# Shaping a minibinder for a nucleoside 2-deoxyribosyltransferase

The target, a nucleoside 2-deoxyribosyltransferase from Burkholderiaceae: MKLYIAGPMSNLPELNFPAFYAEAARLRALGFEIVNPAEVDVGPNPTWLSCMRADIKVLVDCDGIALLPGWEKSPGATLEHTIARGLGLRVMQALHIVGLAGEIPVIAQEAIVEIIEEIESGASEQIAEAQ

The starting minibinder, 69 residues long: QLLNFTREQYEIRVRRVQEDLPHALRHIDARRGRLGAEMTERIRAHVTAAHAAIIEQLERDLREQEARQ

Folding the sequences together gives this model.
């Protein structure tokens, strides 16, 4: 199972890199394949947008997103969370991931597919509004 | 923790953490030009300490499992 780590980075001490690298190490030890955005090569003169584009390219190929504490106050992590939900990725709080990689179900993806199929069948304005 | 934590699982996870550390440090060092020397060294130290703390927690988990025997 391939997980993307999302959380606040800019405007924090040390760009919050220790939190990203620590969580990546912990989750890799549990057997997950991890995309750590602190490890993504963004070139010599990155901008917020060029970093976000690089990160989103790798996010869309992941199976889930692991959310670090404080992600709700981060524009980048909030955008990544929105994209992950829209793509049917598994959405998890990183702190709640304590089991082995093979124990994380893919059932949430099936629920998203059912919602999309209902929308495509024309039955779905009530579901979209509830969201 | 659907499965009991075994010495074999402990050894595998410790090896994974130990192998992860040099890769993490290489990525951090590659950013030295943007981060500066002082910030790079602080991040290296905190990441090294975090890897050690994961291994310490794994050791505690193994001791607790063996004590339940």
């Amino acid at each position: 199972m391939k997980l993307y780590i999302a959380g606040p980075m800019s405007n924090l001490p040390e760009l919050n890199f220790p939190a990203f690298y620590a969580e990546a190490a912990r989750l890799r030890a549990l057997g997950f394949e991890i995309v750590n955005p602190a490890e993504v090569d963004v070139g010599p003169n990155p901008t917020w947008l060029s970093c976000m584009r690089a990160d989103i390219k790798v996010l869309v190929d992941c199976d889930g997103i692991a959310l670090l504490p404080g992600w709700e106050k981060s524009p980048g992590a909030t955008l990544e969370h929105t994209i992950a939900r829209g793509l049917g990725l598994r959405v998890m709080q990183a702190l709640h991931i304590v089991g082995l990689a093979g124990e994380i179900p893919v059932i949430a993806q099936e629920a998203i597919v059912e919602i999309i199929e209902e929308i495509e069948s024309g039955a779905s304005e009530q579901i979209a509004e509830a969201q | 923790q659907l499965l009991n934590f075994t010495r074999e699982q402990y050894e595998i996870r410790v090896r994974r953490v130990q192998e992860d550390l040099p890769h993490a440090l290489r990525h951090i060092d590659a950013r030295r030009g943007r981060l500066g020397a002082e910030m790079t060294e602080r991040i290296r130290a905190h990441v090294t300490a975090a890897h050690a703390a994961i291994i310490e927690q794994l050791e505690r988990d193994l001791r607790e499992q063996e004590a339940r025997q």

The site centres on a helical stretch of the target bearing Phe17, Pro18, Tyr21, Ala22, Ala25 and Ala29. Around this largely nonpolar surface lie the charged Glu14, Arg26, Arg28 and Glu39, along with Pro46 and the backbone of Ala38 and Val40. The binder lays two helices across it.

All structures and binding effects described here are computed predictions; none is measured. Each design is built from and compared with the current lead, initially the starting sequence.

## 1. Tyrosine in place of Ile43

The binder is altered by tyrosine in place of Ile43, and its predicted grip on the target is greatly loosened. Ile43, in the second helix, rests against target Glu14 and Phe17, whereas the variant has no reliably modelled binding position. A long aromatic side chain with a polar tip may simply not fit there. The mutation is dropped.

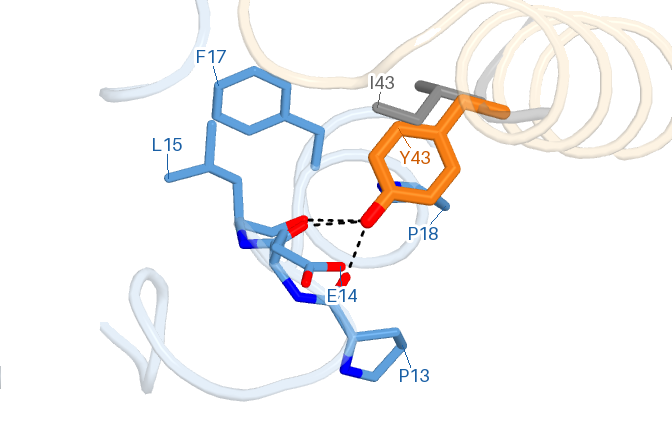
Tyrosine in place of Ile43 near target Glu14 and Phe17, with the old side chain gray, the new one orange and target residues blue. Only one of the repeated predictions is pictured each time, with dashes for its possible hydrogen bonds; the text follows the consensus of the predictions, so the two can differ.

## 2. Arginine in place of Leu2, lysine in place of Arg31

The mutations considered here are arginine in place of Leu2 and lysine in place of Arg31: predicted binding improves. Position 2, in the binder's opening loop, makes no lasting contact with either side chain. In the first helix, Lys31 retains the arginine's contact with target Phe17 and its hydrogen bond to the Ala38 backbone, but not that to Val40. Binder Arg13 also gains contact with target Leu30.

These contacts do not clearly explain the gain, and neither mutation can be credited alone. Both pass into the current lead.

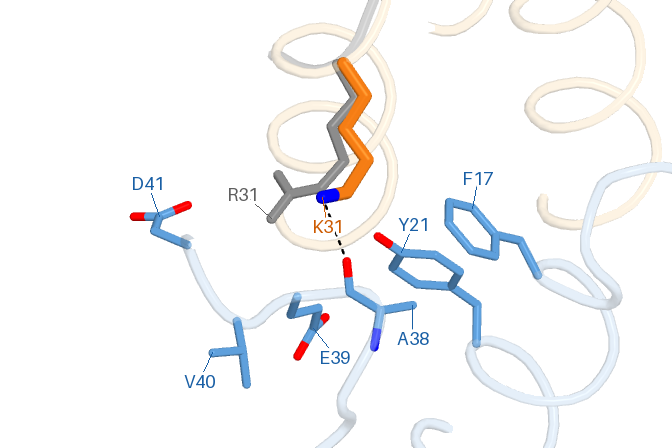
Lysine in place of Arg31, beside target Phe17, Ala38 and Val40.

## 3. Valine in place of Leu3, phenylalanine in place of His46

When valine in place of Leu3 and phenylalanine in place of His46 are introduced, modelled binding is severely weakened. Leu3 grazes target Val98 and Gly99 from the opening loop, while the shorter valine finds no stable partner. In the second helix, His46 hydrogen-bonds to target Glu14 and touches Pro18. Phenylalanine keeps the Pro18 contact but cannot make the bond, and it meets target Ala111, Ile112 and Ile115 as the binder shifts. The lost bond is a plausible cause, though this design cannot separate the mutations. Neither is kept.

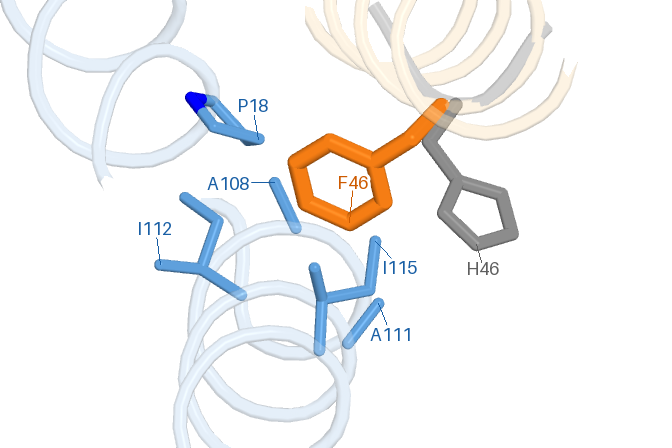
Phenylalanine in place of His46 near target Pro18, Ala111, Ile112 and Ile115, with the old binder superimposed on the new pose.

## 4. Valine in place of His27, tyrosine in place of Arg42

For valine in place of His27 with tyrosine in place of Arg42, predicted affinity is heavily compromised. His27, in the first helix, lies against target Tyr21 and Glu39, and Arg42, in the second, brushes target Glu14. The variant cannot be placed with confidence. Valine may be too short to replace the ring, and tyrosine removes a positive charge near a glutamate, but their shares of the loss are unknown. The current lead stands.

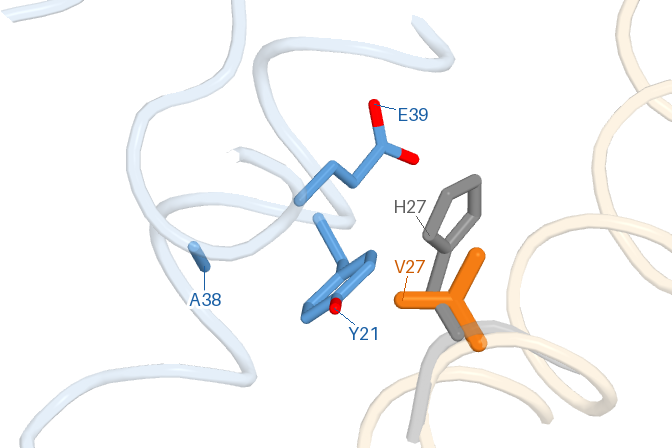
Valine in place of His27 near target Tyr21 and Glu39, with the variant superimposed on the earlier pose.

## 5. Tryptophan in place of Ala24

Tryptophan in place of Ala24 is expected to make the binder far inferior to the current lead. Ala24, in the first helix, sits against target Tyr21, and with tryptophan no dependable complex emerges. An alanine at an interface often marks a close approach, which here probably leaves no room for an indole ring. Alanine stays.

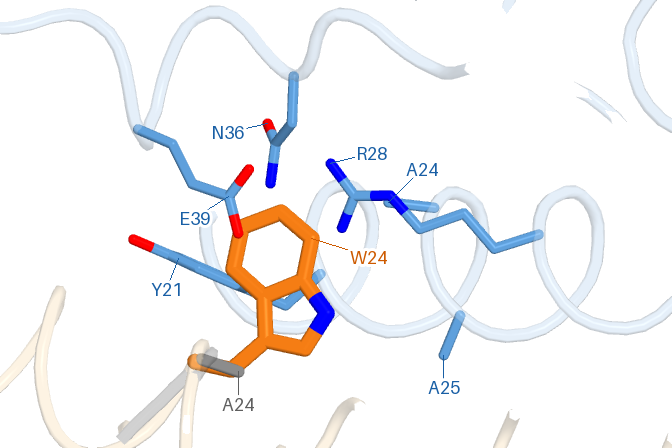
Tryptophan in place of binder Ala24 near target Tyr21, Ala25 and Arg28, with the variant overlaid on the earlier pose.

## 6. Histidine in place of Ile28, leucine in place of Ile43

The binder receives histidine in place of Ile28 and leucine in place of Ile43, and its modelled grip is much loosened. Ile28 meets target Tyr21 from the first helix, while Ile43 meets target Glu14 and Phe17. The variant's placement is too uncertain to give new contacts. Histidine adds polarity to a hydrophobic contact and leucine moves a branch point, so either could disturb the fit. Both isoleucines remain.

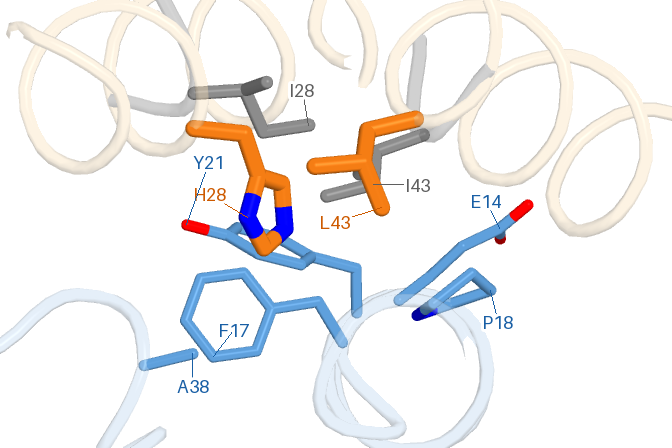
Histidine in place of Ile28 and leucine in place of Ile43 near target Glu14, Phe17 and Tyr21, overlaid on the earlier pose.

## 7. Asparagine in place of His23, tyrosine in place of Arg34

The mutations examined are asparagine in place of His23 and tyrosine in place of Arg34: computed binding improves. Both lie in the first helix, where neither residue at position 23 consistently touches the target. Arg34 contacts target Pro46, and tyrosine reaches Leu15 as well, suggesting that its ring suits these nonpolar loop residues. Binder Arg42 gains a salt bridge to target Glu14, while binder Lys31 loses contact with target Phe17. The gain belongs to the pair, and both mutations are carried forward.

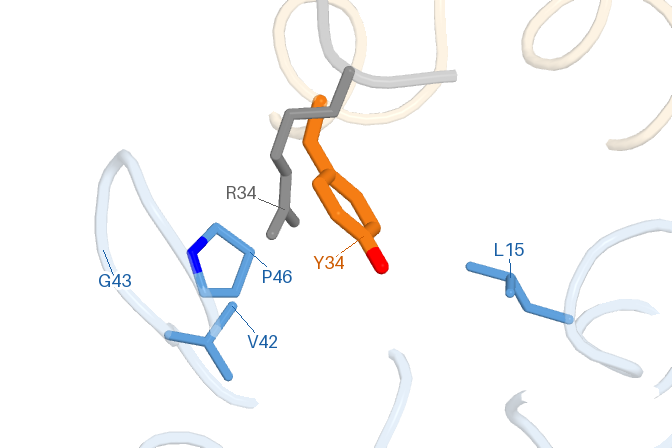
Tyrosine in place of Arg34, beside target Leu15 and Pro46.

## 8. Tryptophan in place of His51

When tryptophan is introduced in place of His51, predicted binding is sharply weakened. His51, in the second helix, touches target Ala25, and tryptophan adds Tyr21. Binder Lys31 and Met39 also gain contacts, but binder Asp20, His27 and Val47 lose theirs with target Ala25, Tyr21 and Pro18, respectively. The larger ring seems to make its new contact at the expense of the central packing. Histidine is retained.

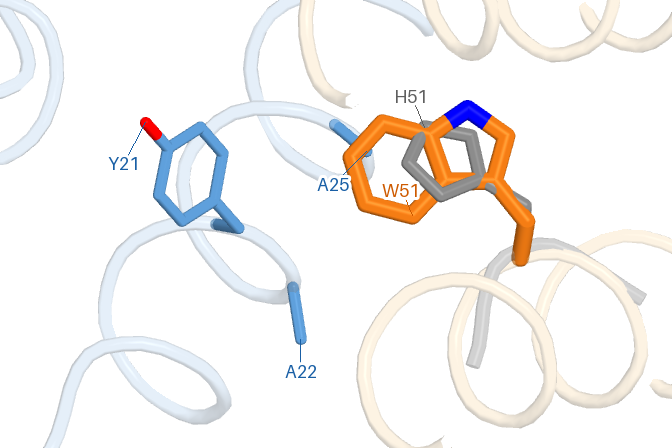
Tryptophan in place of His51, beside target Tyr21, Ala22 and Ala25.

## 9. Phenylalanine in place of His46

For phenylalanine in place of His46 alone, computed affinity is severely compromised. The hydrogen bond to target Glu14 disappears and the binder shifts again, setting the ring against target Pro18, Ala22 and Ala108. In the other helix, binder Arg16 moves its hydrogen bond from the backbone of target Ala29 to that of Arg28. Phenylalanine is thus damaging without the accompanying mutation of design 3, perhaps because the Glu14 bond holds the binder in register. It is discarded.

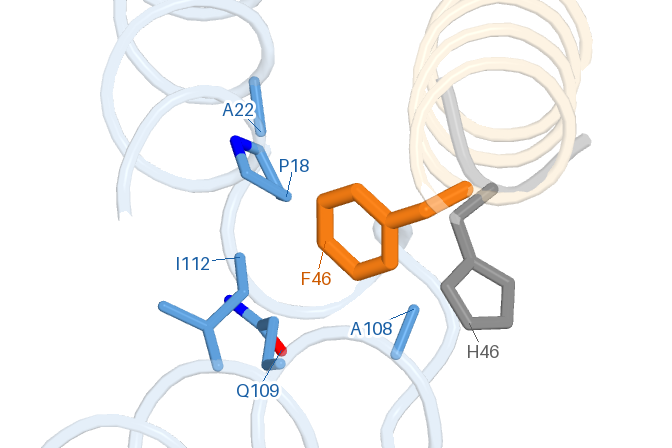
Phenylalanine in place of His46 near target Pro18, Ala22 and Ala108, with the old binder superimposed on the new pose.

## 10. Glutamine in place of His46

Glutamine in place of His46 is predicted to make the binder superior to the current lead. Like histidine, its amide donates a hydrogen bond to target Glu14, and the Pro18 contact survives. Binder Leu3 now settles against target Val98, and binder Phe5 and Gln9 against target Leu100, although binder Ala50 and Ile54 release target Ala22 and Ala25, respectively. A more flexible donor may preserve the bond while letting distant residues engage. This design becomes the current lead.

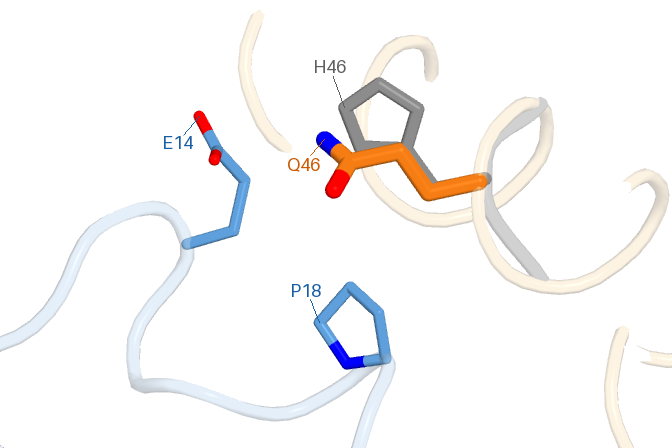
Glutamine in place of His46, beside target Glu14 and Pro18.

## 11. Tyrosine in place of Lys31

The binder is altered by tyrosine in place of Lys31, and its predicted grip is greatly loosened. In the current lead, Lys31 hydrogen-bonds to the target backbone at Ala38 and Val40. Tyrosine touches target Phe17 but keeps only the Val40 bond, and binder Leu35 and Met39 lose target Phe17 and Glu14, respectively. A flexible, positively charged donor probably suits these backbone carbonyls better than a rigid ring. Lysine stays.

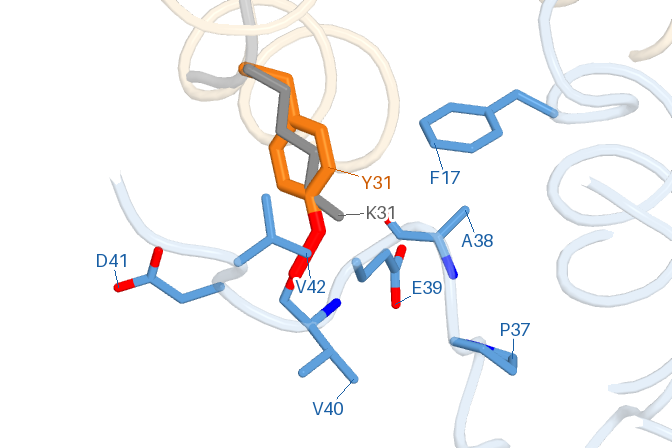
Tyrosine in place of Lys31, beside target Phe17, Ala38 and Val40.

## 12. Arginine in place of Tyr34

The mutation considered is arginine in place of Tyr34: modelled binding worsens. Arginine keeps target Pro46 but gives up Leu15. Other contacts are traded, with binder Lys31 regaining target Phe17 and losing its bond to Val40. Because binder Asn23 remains, this reversal isolates position 34 and supports a contribution from tyrosine in design 7, plausibly by covering target Leu15. Tyrosine is retained.

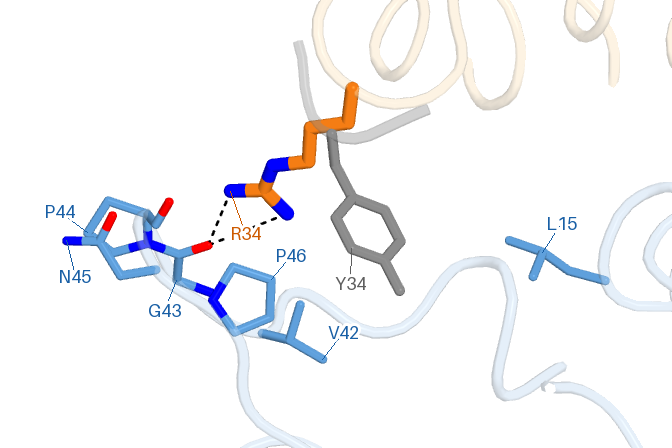
Arginine in place of Tyr34, beside target Leu15 and Pro46.

## 13. Valine in place of Lys31, tyrosine in place of Gln46

When valine in place of Lys31 and tyrosine in place of Gln46 are introduced, predicted binding is drastically weakened. The original residues hydrogen-bond to the target, Lys31 at Ala38 and Val40 and Gln46 at Glu14, while the variant yields no trustworthy bound arrangement. Valine's side chain cannot donate a bond, and tyrosine's hydroxyl probably lies too far out to replace the amide. Either could be responsible, and neither is kept.

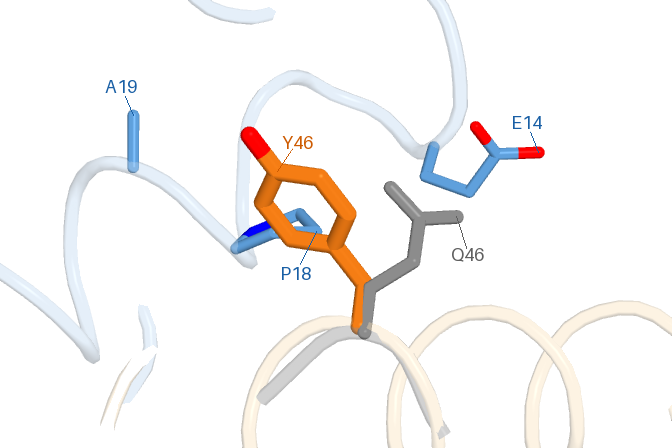
Tyrosine in place of Gln46 near target Glu14 and Pro18, with the variant overlaid on the earlier pose.

## 14. Threonine in place of Ile54

For threonine in place of Ile54, expected affinity is compromised. Ile54, in the second helix, leans against target Ala22 and Arg26, whereas threonine maintains no contact. The smaller, more polar side chain presumably cannot reach the alanine methyl group or the arginine's hydrocarbon stem. Isoleucine remains.

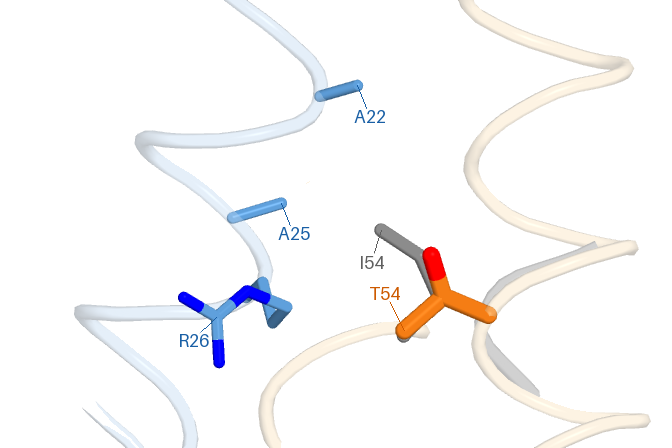
Threonine in place of Ile54, beside target Ala22, Ala25 and Arg26.

## 15. Methionine in place of Asp20, leucine in place of Ile28

Methionine in place of Asp20 with leucine in place of Ile28 is predicted to make the binder far inferior to the current lead. Asp20, in the first helix, touches target Ala25 and forms a salt bridge with target Arg28. Methionine touches both but has no charge to pair. Leucine only skims target Tyr21, which isoleucine contacts fully. Amid other rearrangements, binder Leu3 and Gln9 lose target Val98 and Leu100. Lost charge pairing and poorer packing may both contribute, and the current lead stands.

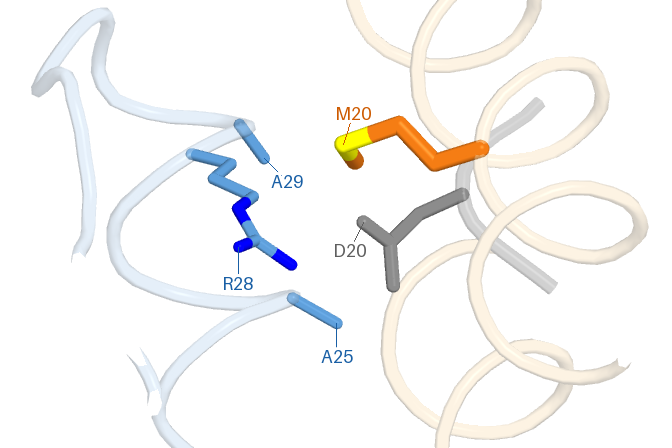
Methionine in place of Asp20, beside target Ala25 and Arg28.

## 16. Methionine in place of Arg13

The binder is altered by methionine in place of Arg13, and its modelled grip stays about as it was. Arg13, in the first helix, lies along target Ala29 and Leu30, and methionine keeps only Ala29. The arginine seems to serve mainly through its hydrocarbon stem, which methionine can imitate. With no clear gain, the mutation is not adopted.

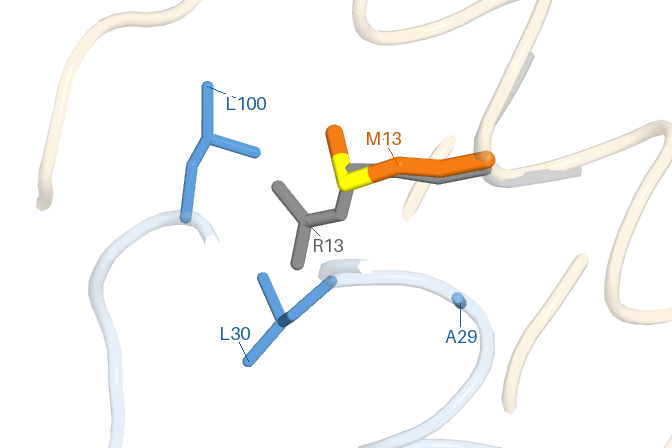
Methionine in place of Arg13, beside target Ala29, Leu30 and Leu100.

## What the target wants from a binder

Design 10 is the best overall, with a confidently modelled interface and far better predicted binding than the start. Its mutations give it Arg2, Asn23, Lys31, Tyr34 and Gln46.

Its sequence is: QRLNFTREQYEIRVRRVQEDLPNALRHIDAKRGYLGAEMTERIRAQVTAAHAAIIEQLERDLREQEARQ

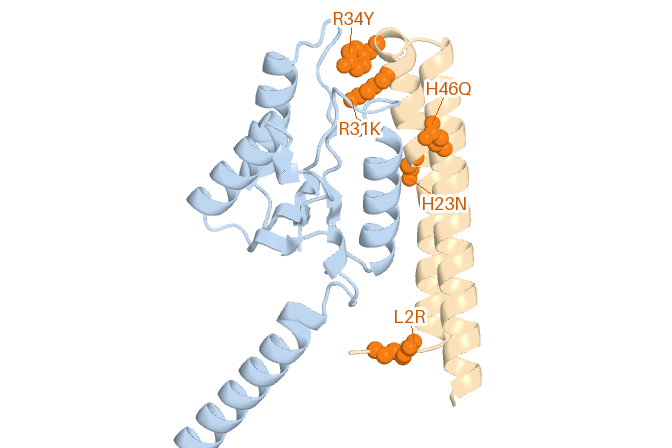
The final complex, with the target pale blue, the binder pale orange and side chains that differ from the start as orange spheres.

At the centre, the predictions favor compact nonpolar side chains: binder Ala24, Ile28 and Val47 against target Tyr21, and binder Ile43 against target Phe17. Farther out, they favor tyrosine at binder position 34 over target Leu15 and Pro46, and isoleucine at 54 against target Ala22 and Arg26. Binder position 13 accepts either arginine or methionine.

Around this core, they favor flexible hydrogen-bond donors, with glutamine at binder position 46 for target Glu14 and lysine at 31 for the target backbone at Ala38 and Val40. Binder Asp20 and Arg42 complement the charges of target Arg28 and Glu14, although neither is tested alone.

The predictions argue against bulky aromatic replacements at binder positions 24, 31, 43, 46 and 51, and against a small polar residue at 54. On this surface, an added contact appears to help only if the central packing and the surrounding hydrogen bonds largely survive.